Q: The target is a TlpA family protein disulfide reductase from Neolewinella litorea, possibly a single domain of it.

Target: MVFVNFWAEWCPPCLAEMPGIDRLYRDFADDERVAFLLVNVDADFRKGREWVERRGFAFPIYHLRGPLPGELEATSLPTTYVLGPAGEVLLVHRGMADYDTREFRERLDHLADEVAGAR

Starting nanobody: QVQLVESGGGLVQAGGSLRLSCAASRRLFRFLNMAWFRQAPGKEREFVAKISSSGGSTTYGDSVKGRFTISRDNAEYLVYLQMDSLKPEDTAVYYCAASVYLDAPSAAEEYQYWGQGTQVTVSS

Here is the predicted structure of the unmutated complex.
Amino acid sequence: MVFVNFWAEWCPPCLAEMPGIDRLYRDFADDERVAFLLVNVDADFRKGREWVERRGFAFPIYHLRGPLPGELEATSLPTTYVLGPAGEVLLVHRGMADYDTREFRERLDHLADEVAGAR
Amino acid sequence: QVQLVESGGGLVQAGGSLRLSCAASRRLFRFLNMAWFRQAPGKEREFVAKISSSGGSTTYGDSVKGRFTISRDNAEYLVYLQMDSLKPEDTAVYYCAASVYLDAPSAAEEYQYWGQGTQVTVSS
Repeated sequence: MVFVNFWAEWCPPCLAEMPGIDRLYRDFADDERVAFLLVNVDADFRKGREWVERRGFAFPIYHLRGPLPGELEATSLPTTYVLGPAGEVLLVHRGMADYDTREFRERLDHLADEVAGAR
Repeated sequence: QVQLVESGGGLVQAGGSLRLSCAASRRLFRFLNMAWFRQAPGKEREFVAKISSSGGSTTYGDSVKGRFTISRDNAEYLVYLQMDSLKPEDTAVYYCAASVYLDAPSAAEEYQYWGQGTQVTVSS
């Protein structure tokens, strides 16, 4: 199961949610059921990488090497997905959110159980 | 893929009651925000009610507020619409819908899974 977040260094609401995403990531870092995919969409990936490194965030970041998907126009950042093992969409949020809550952690844990169980 | 099947539609006299049911596939049901929409002939699809995945939050369209109640049974993978004080204006095809969005939306285009609908007819 994959937590996917699309972000850019020029996107203030993207940056604002990063501390909460980092705390969430640290709680799930050793959980083999869940992977985190923080996808940077800046033209220059070095800016996004350096921004994350200067803040000491633990989550890995990746660079989008093609055009933005049609659903992710500039007005759609940040956008977050939770994807199942077959790429099925389990959860979507457009815009900033606080993912650093007990409620969201429980939701991720239950989703990960459901897809791992394949019942 | 989520499968939704509505039941409980039928003919009822004005002032009467019906309860609609929506059976959802067991996989992912308790993580989905659920809603009822309706469409009368020649009209646009109308939002009726929504319920959060936990069941803790419900919202109603203005035309049904106080008369309709949405609920869910996560153990049985069911969503209900209790319809009381029915009016001829409530005559429509009623659709169950599910959304993967974090918060339950009210716009039909933000729902990814739909049932085939059940007819409700309210006679005067």

Every structure and binding outcome here comes from computation, not measurement.

Numbering each chain sequentially, without an antibody scheme, what does the nanobody mutation V100T do? Val100, in CDR3, packs against the target's Leu90 and forms a backbone hydrogen bond with its Val92.

A: It is predicted to diminish binding sharply, and the mutant has no reliable bound arrangement. Threonine has nearly valine's shape but replaces a methyl with a hydroxyl, which is probably costly against this nonpolar stretch of target strand.

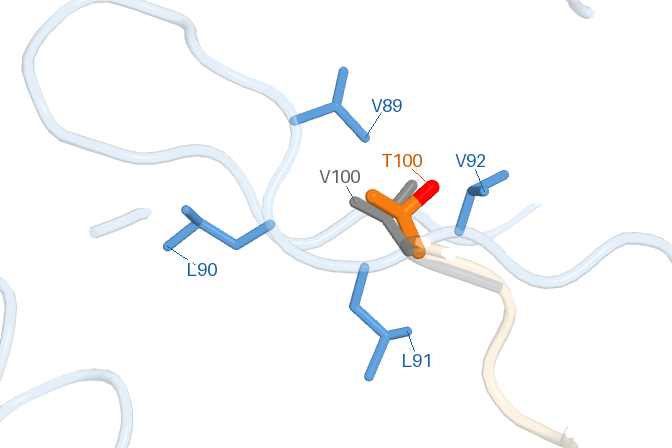
V100T beside the target's Leu90 and Val92, with the old side chain gray, the new one orange and target residues blue. These views use one predicted model apiece and draw its polar contacts as dashes; the description keeps to bonds found in a majority of the models.

Q: What about L102I? Leu102, also in CDR3, rests on the target's Leu91, His93 and Phe104, while its backbone hydrogen-bonds to Val92 and Arg107.

A: Predicted binding is far weaker, and the complex again cannot be placed with confidence. Isoleucine is similarly hydrophobic but branches next to the backbone, so it may fit this pocket poorly.

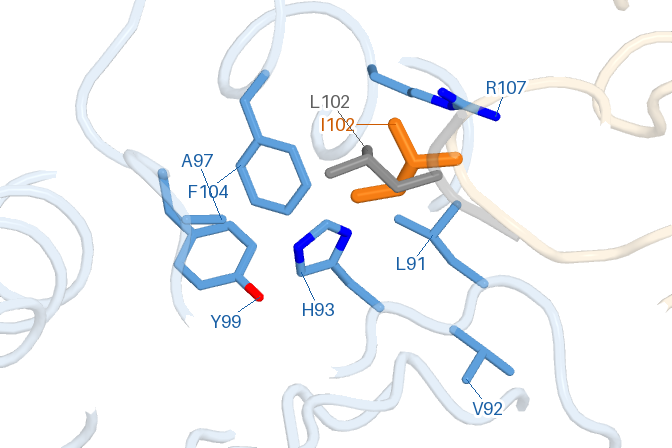
L102I near the target's Leu91, His93 and Phe104.

Q: And L102F, in the same pocket?

A: The modelled interaction gets weaker. Phenylalanine keeps leucine's contacts and reaches the target's Ala97 and Tyr99, while the binder's Ser54 gains a hydrogen bond to target Glu103. Those additions don't explain the loss; perhaps the pocket suits leucine's shape better than a flat ring.

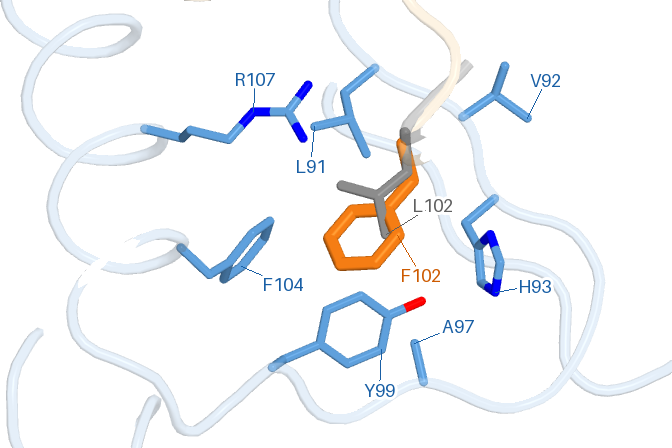
L102F among the target's Leu91, His93, Ala97, Tyr99 and Phe104.

Q: In CDR2, Ser53 only grazes the target's Arg107. How does S53W fare?

A: It is predicted to boost binding greatly and becomes the working design. Tryptophan lies against Glu103, Glu106, Arg107 and His110 on a target helix and hydrogen-bonds to Glu103. The broad ring likely covers surface that serine left bare, outweighing the loss of a hydrogen bond between the binder's Tyr101 and target Arg94.

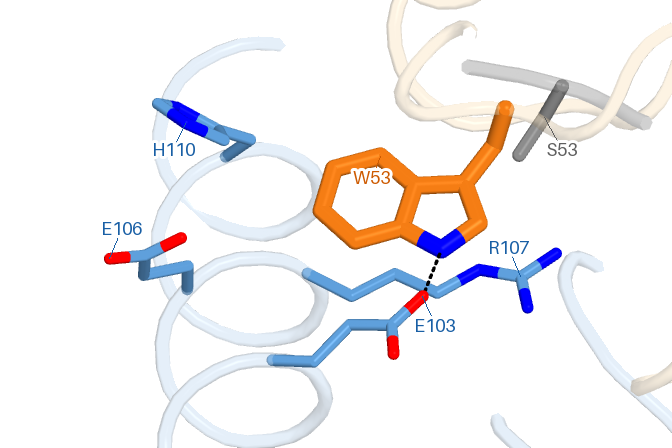
S53W beside the target's Glu103, Glu106, Arg107 and His110.

Q: What happens when W53Y puts a different aromatic on that helix?

A: This mutant is predicted to bind more weakly. Tyrosine retains the hydrogen bond and the packing on target Glu103 and Arg107, but misses Glu106 and His110. A new salt bridge from the binder's Arg30 to target Glu114 doesn't compensate, suggesting that the ring's breadth matters.

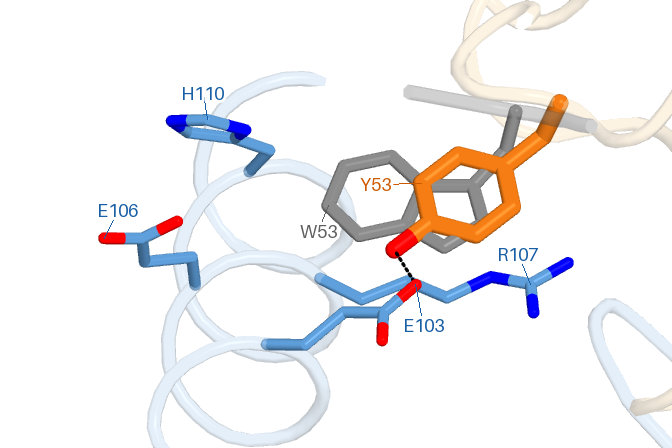
W53Y with the target's Glu103, Glu106, Arg107 and His110.

Q: In the working design, Val100 touches the target's Val89 and Leu90 and pairs with the Val92 backbone. What does V100A do?

A: Predicted binding is much weaker. The backbone bond survives, but alanine reaches neither Val89 nor Leu90. The binder's Trp53 also loses target Glu106, though Arg30 gains a salt bridge to Glu114. Backbone pairing apparently needs nonpolar packing beside it.

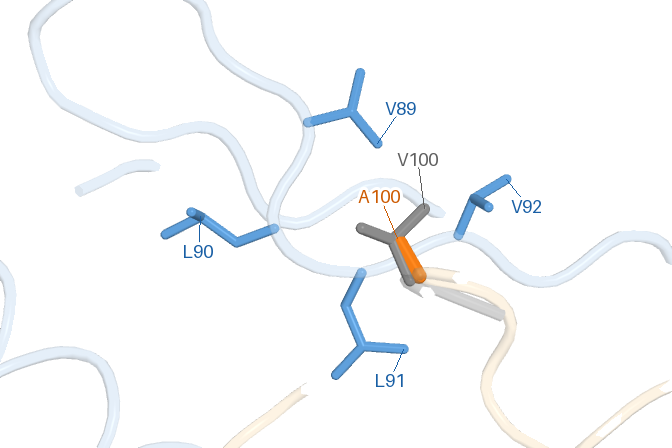
V100A next to the target's Val89, Leu90 and Val92.

Q: Consider W53S+Y101G. Trp53 covers the target's helix, and Tyr101, in CDR3, leans on its Val92.

A: The pair is far less likely to bind, by the model. The nanobody shifts, Ser53 makes no lasting contact, and Gly101 offers only a backbone hydrogen bond to target Arg107. The binder's Leu102 loses its backbone pairing with target Val92, and CDR1 trades contacts with Glu114 for others. Removing tryptophan probably accounts for much of this, but glycine's share can't be separated.

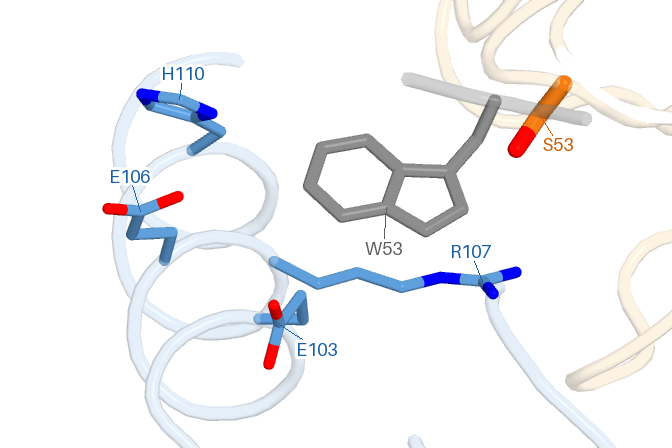
W53S by the target's Glu103, Glu106, Arg107 and His110.

Q: What if Y101V alone replaces the ring lying on target Val92?

A: That is predicted to diminish binding. Valine merely brushes the target's Val92 and Arg107, and the binder's Leu28 and Trp53 lose their packing on target Leu90 and Glu106, respectively. A short, branched side chain seems unable to cover the strand as a ring does.

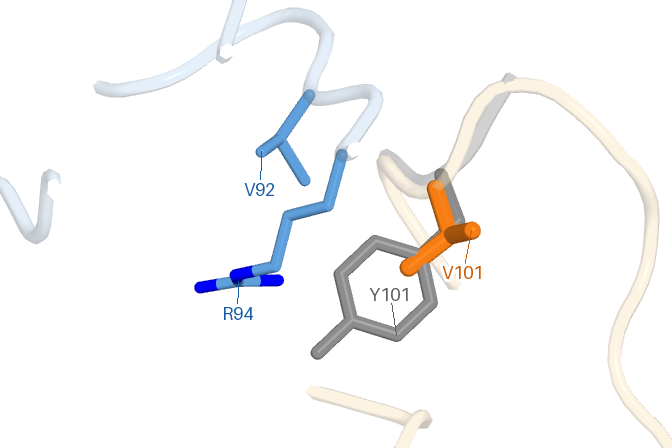
Y101V near the target's Val92 and Arg94.

Q: How about V100Y, where valine touches the target's Val89 and Leu90?

A: The modelled interaction gets weaker. Tyrosine keeps the backbone bond and packs on target Val89 and Val92, but leaves Leu90. The ring may be too large to sit where valine does.

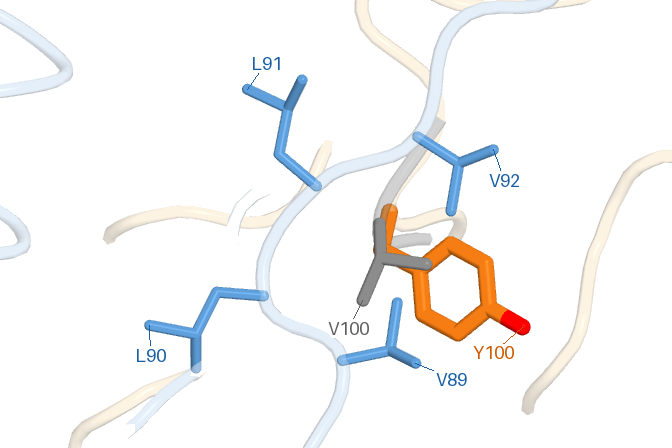
V100Y along the target's Val89, Leu90 and Val92.

Q: R26W+L28M changes CDR1. Arg26 has no stable partner, while Leu28 touches the target's Leu90 and Glu114. What follows?

A: Predicted binding is weaker. Trp26 reaches target Leu90, and Met28 keeps leucine's partners while adding Val115. The contacts don't account for the decline, and neither mutation can be singled out.

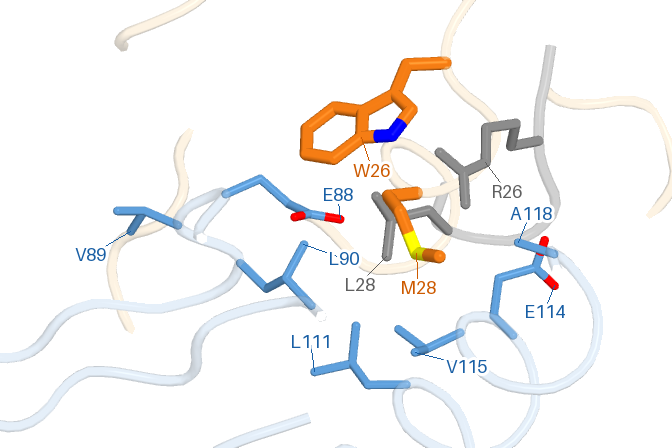
R26W+L28M around the target's Leu90, Glu114 and Val115.

Q: Phe31, also in CDR1, rests against the target's His110 and Glu114. What does F31T do?

A: The mutant is predicted to bind more tightly and becomes the working design. Thr31 packs on target His110 and Leu111, and its backbone hydrogen-bonds to Arg107. The binder's Tyr101 backbone now bonds to Arg107 too, although Val100 loses target Val89. A compact side chain may let the loop settle better against the helix.

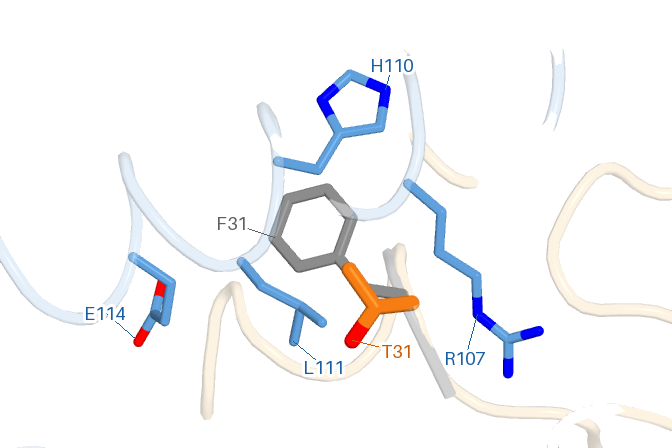
F31T beside the target's Arg107, His110, Leu111 and Glu114.

Q: What about L28I+Y101W? Leu28 packs on the target's Leu90 and Glu114, with a backbone hydrogen bond to Glu114. Tyr101 touches target Val92 and has that bond to Arg107.

A: Predicted binding is essentially unchanged, so the working design stays. Ile28 holds target Glu114 but lets go of Leu90. Trp101 spreads over Val92, His93 and Arg94 but loses the Arg107 bond. Gains and losses may cancel, or both mutations may be neutral.

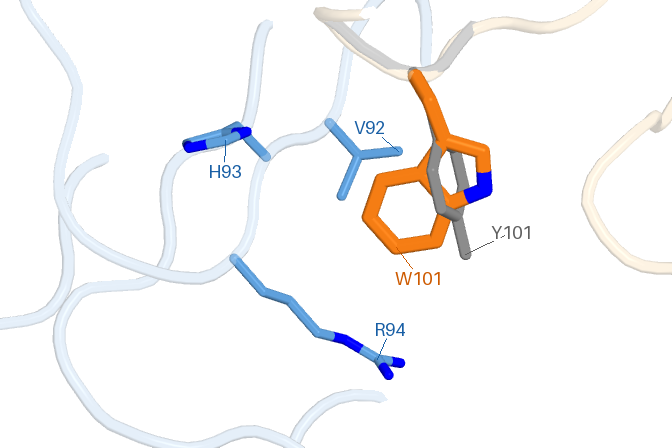
Y101W over the target's Val92, His93 and Arg94.

Q: And R26Y+R30Y in CDR1? Arg26 skims the target's Glu114 and Ala118, and Arg30 skims its His110.

A: The modelled interaction gets much weaker. Tyr30 packs on target His110, while Tyr26 hardly reaches Leu90. The binder's Trp53 loses His110, and Leu28 loses its bond to Glu114. Tyr30 might displace tryptophan, or removing positive charge near target glutamates might hurt; the pair leaves this open.

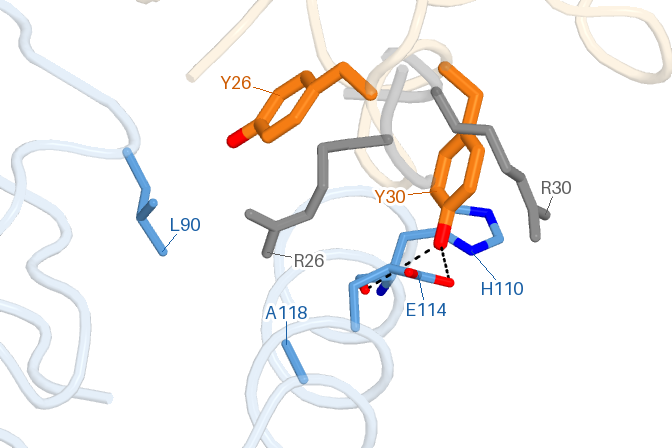
R26Y+R30Y near the target's Leu90, His110, Glu114 and Ala118.

Q: R27H+T31Y is another CDR1 pair. Arg27 lightly touches the target's Glu114 and Gly117, and Thr31 sits on its His110 and Leu111. How does it do?

A: It is predicted to bind far more weakly. His27 stays peripheral. Tyr31 keeps threonine's contacts, reaches target Glu114 and hydrogen-bonds to the His110 backbone. However, the binder's Leu28 and Tyr101 lose their backbone bonds to target Glu114 and Arg107, respectively. Crowding by the ring would fit the phenylalanine result, though losing Arg27 could also contribute.

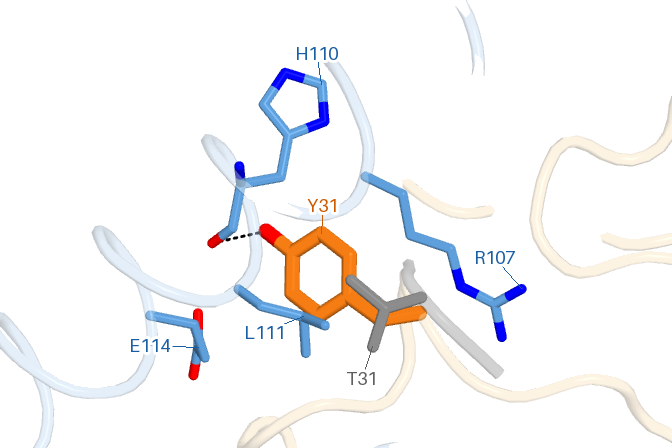
T31Y against the target's Arg107, His110, Leu111 and Glu114.

Q: What does T31G do, removing the side chain that touches target His110 and Leu111?

A: By the model, this mutant is less likely to bind. The backbone bond to target Arg107 remains, but the packing disappears. The position seems to need some side chain, and glycine may also loosen the loop.

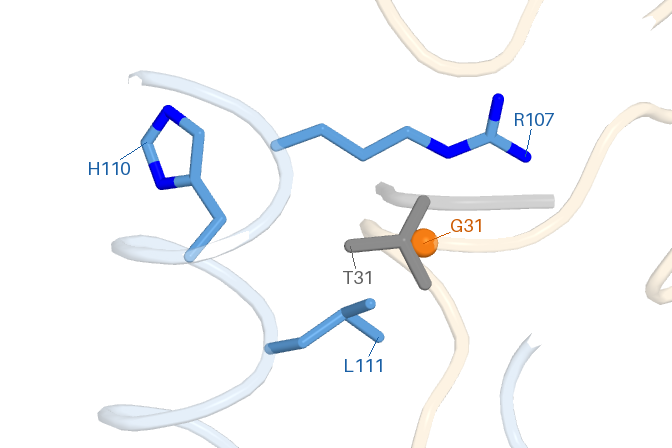
T31G with the target's Arg107, His110 and Leu111.

Q: How does T31I+V100M fare? Thr31 contacts the target's His110 and Leu111, and Val100 its Leu90.

A: It is predicted to diminish binding greatly. Both backbone bonds persist. Ile31 keeps target Leu111 but loses His110, while Met100 touches Val89 as well as Leu90. Either the lost contact or methionine's length and flexibility could be responsible.

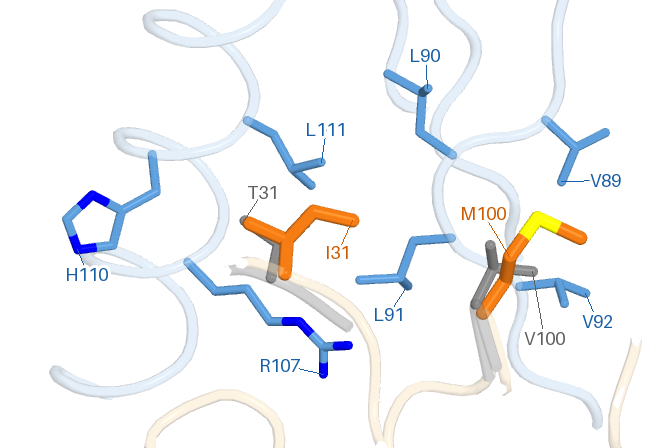
T31I+V100M with the target's Val89, Leu90, His110 and Leu111.

Q: What about L28F+Y101H? Leu28 lies against the target's Leu90 and Glu114, and Tyr101 against its Val92.

A: The modelled interaction gets stronger, and this becomes the working design. Phe28 keeps leucine's contacts and adds target Leu111 and Val115, while His101 preserves the Val92 packing and the backbone bond to Arg107. The binder's Val100 picks up target Leu91, and Leu102 exchanges Leu91 for Tyr99. Phenylalanine plausibly fills a hydrophobic patch between strand and helix, but neither mutation is tested alone, so the credit belongs to the pair.

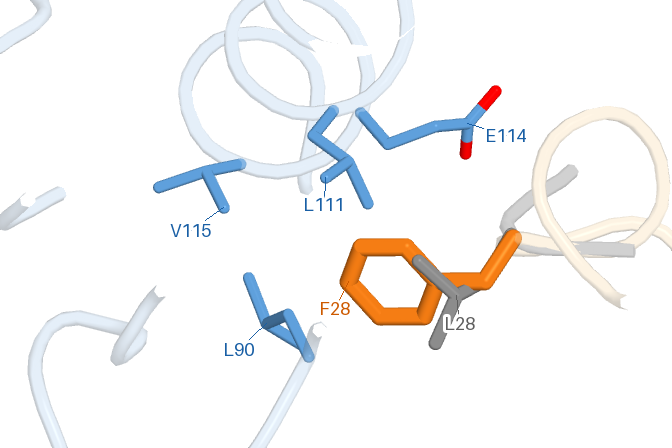
L28F among the target's Leu90, Leu111, Glu114 and Val115.

Q: Which design is best overall?

A: That one, carrying L28F+F31T+S53W+Y101H. It has a confidently modelled interface and is predicted to bind far more tightly than the starting nanobody.

Its sequence: QVQLVESGGGLVQAGGSLRLSCAASRRFFRTLNMAWFRQAPGKEREFVAKISWSGGSTTYGDSVKGRFTISRDNAEYLVYLQMDSLKPEDTAVYYCAASVHLDAPSAAEEYQYWGQGTQVTVSS

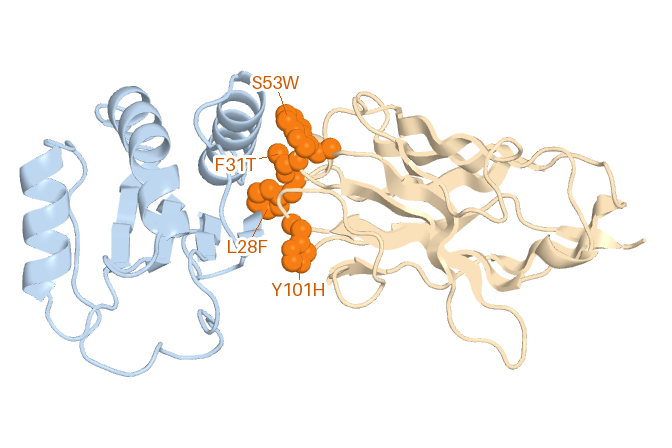
The whole final complex, with the target pale blue, the binder pale orange and side chains that differ from the start as orange spheres.

Q: What does this target want from a binder?

A: The predictions favor a binder that engages both the target's strand from Leu90 to Arg94 and its helix from Glu103 to Val115.

On the strand, the binder's Val100 and Leu102 pair with the backbone of target Val92 and supply nonpolar side chains of closely matched shape. Every replacement tried there weakens predicted binding. Between them, position 101 appears to prefer a ring over target Val92: tyrosine serves, as do histidine and tryptophan within paired mutants.

On the helix, the predictions favor broad, hydrogen-bonding tryptophan at binder position 53, the largest gain from any one mutation, and compact threonine at 31. The backbones of binder residues 31, 101 and 102 all bond to target Arg107. Between helix and strand, position 28 suits a hydrophobic side chain, with phenylalanine supported only alongside His101.

The predictions argue against a polar, tiny or bulky residue at binder position 100, early branching or a ring at 102, shrinking 53, valine at 101, and glycine or an aromatic at 31. Replacing the CDR1 arginines also fares poorly, though only in paired mutants. Extra contacts alone are an unreliable guide, since several mutants gain them and are still predicted to bind more weakly.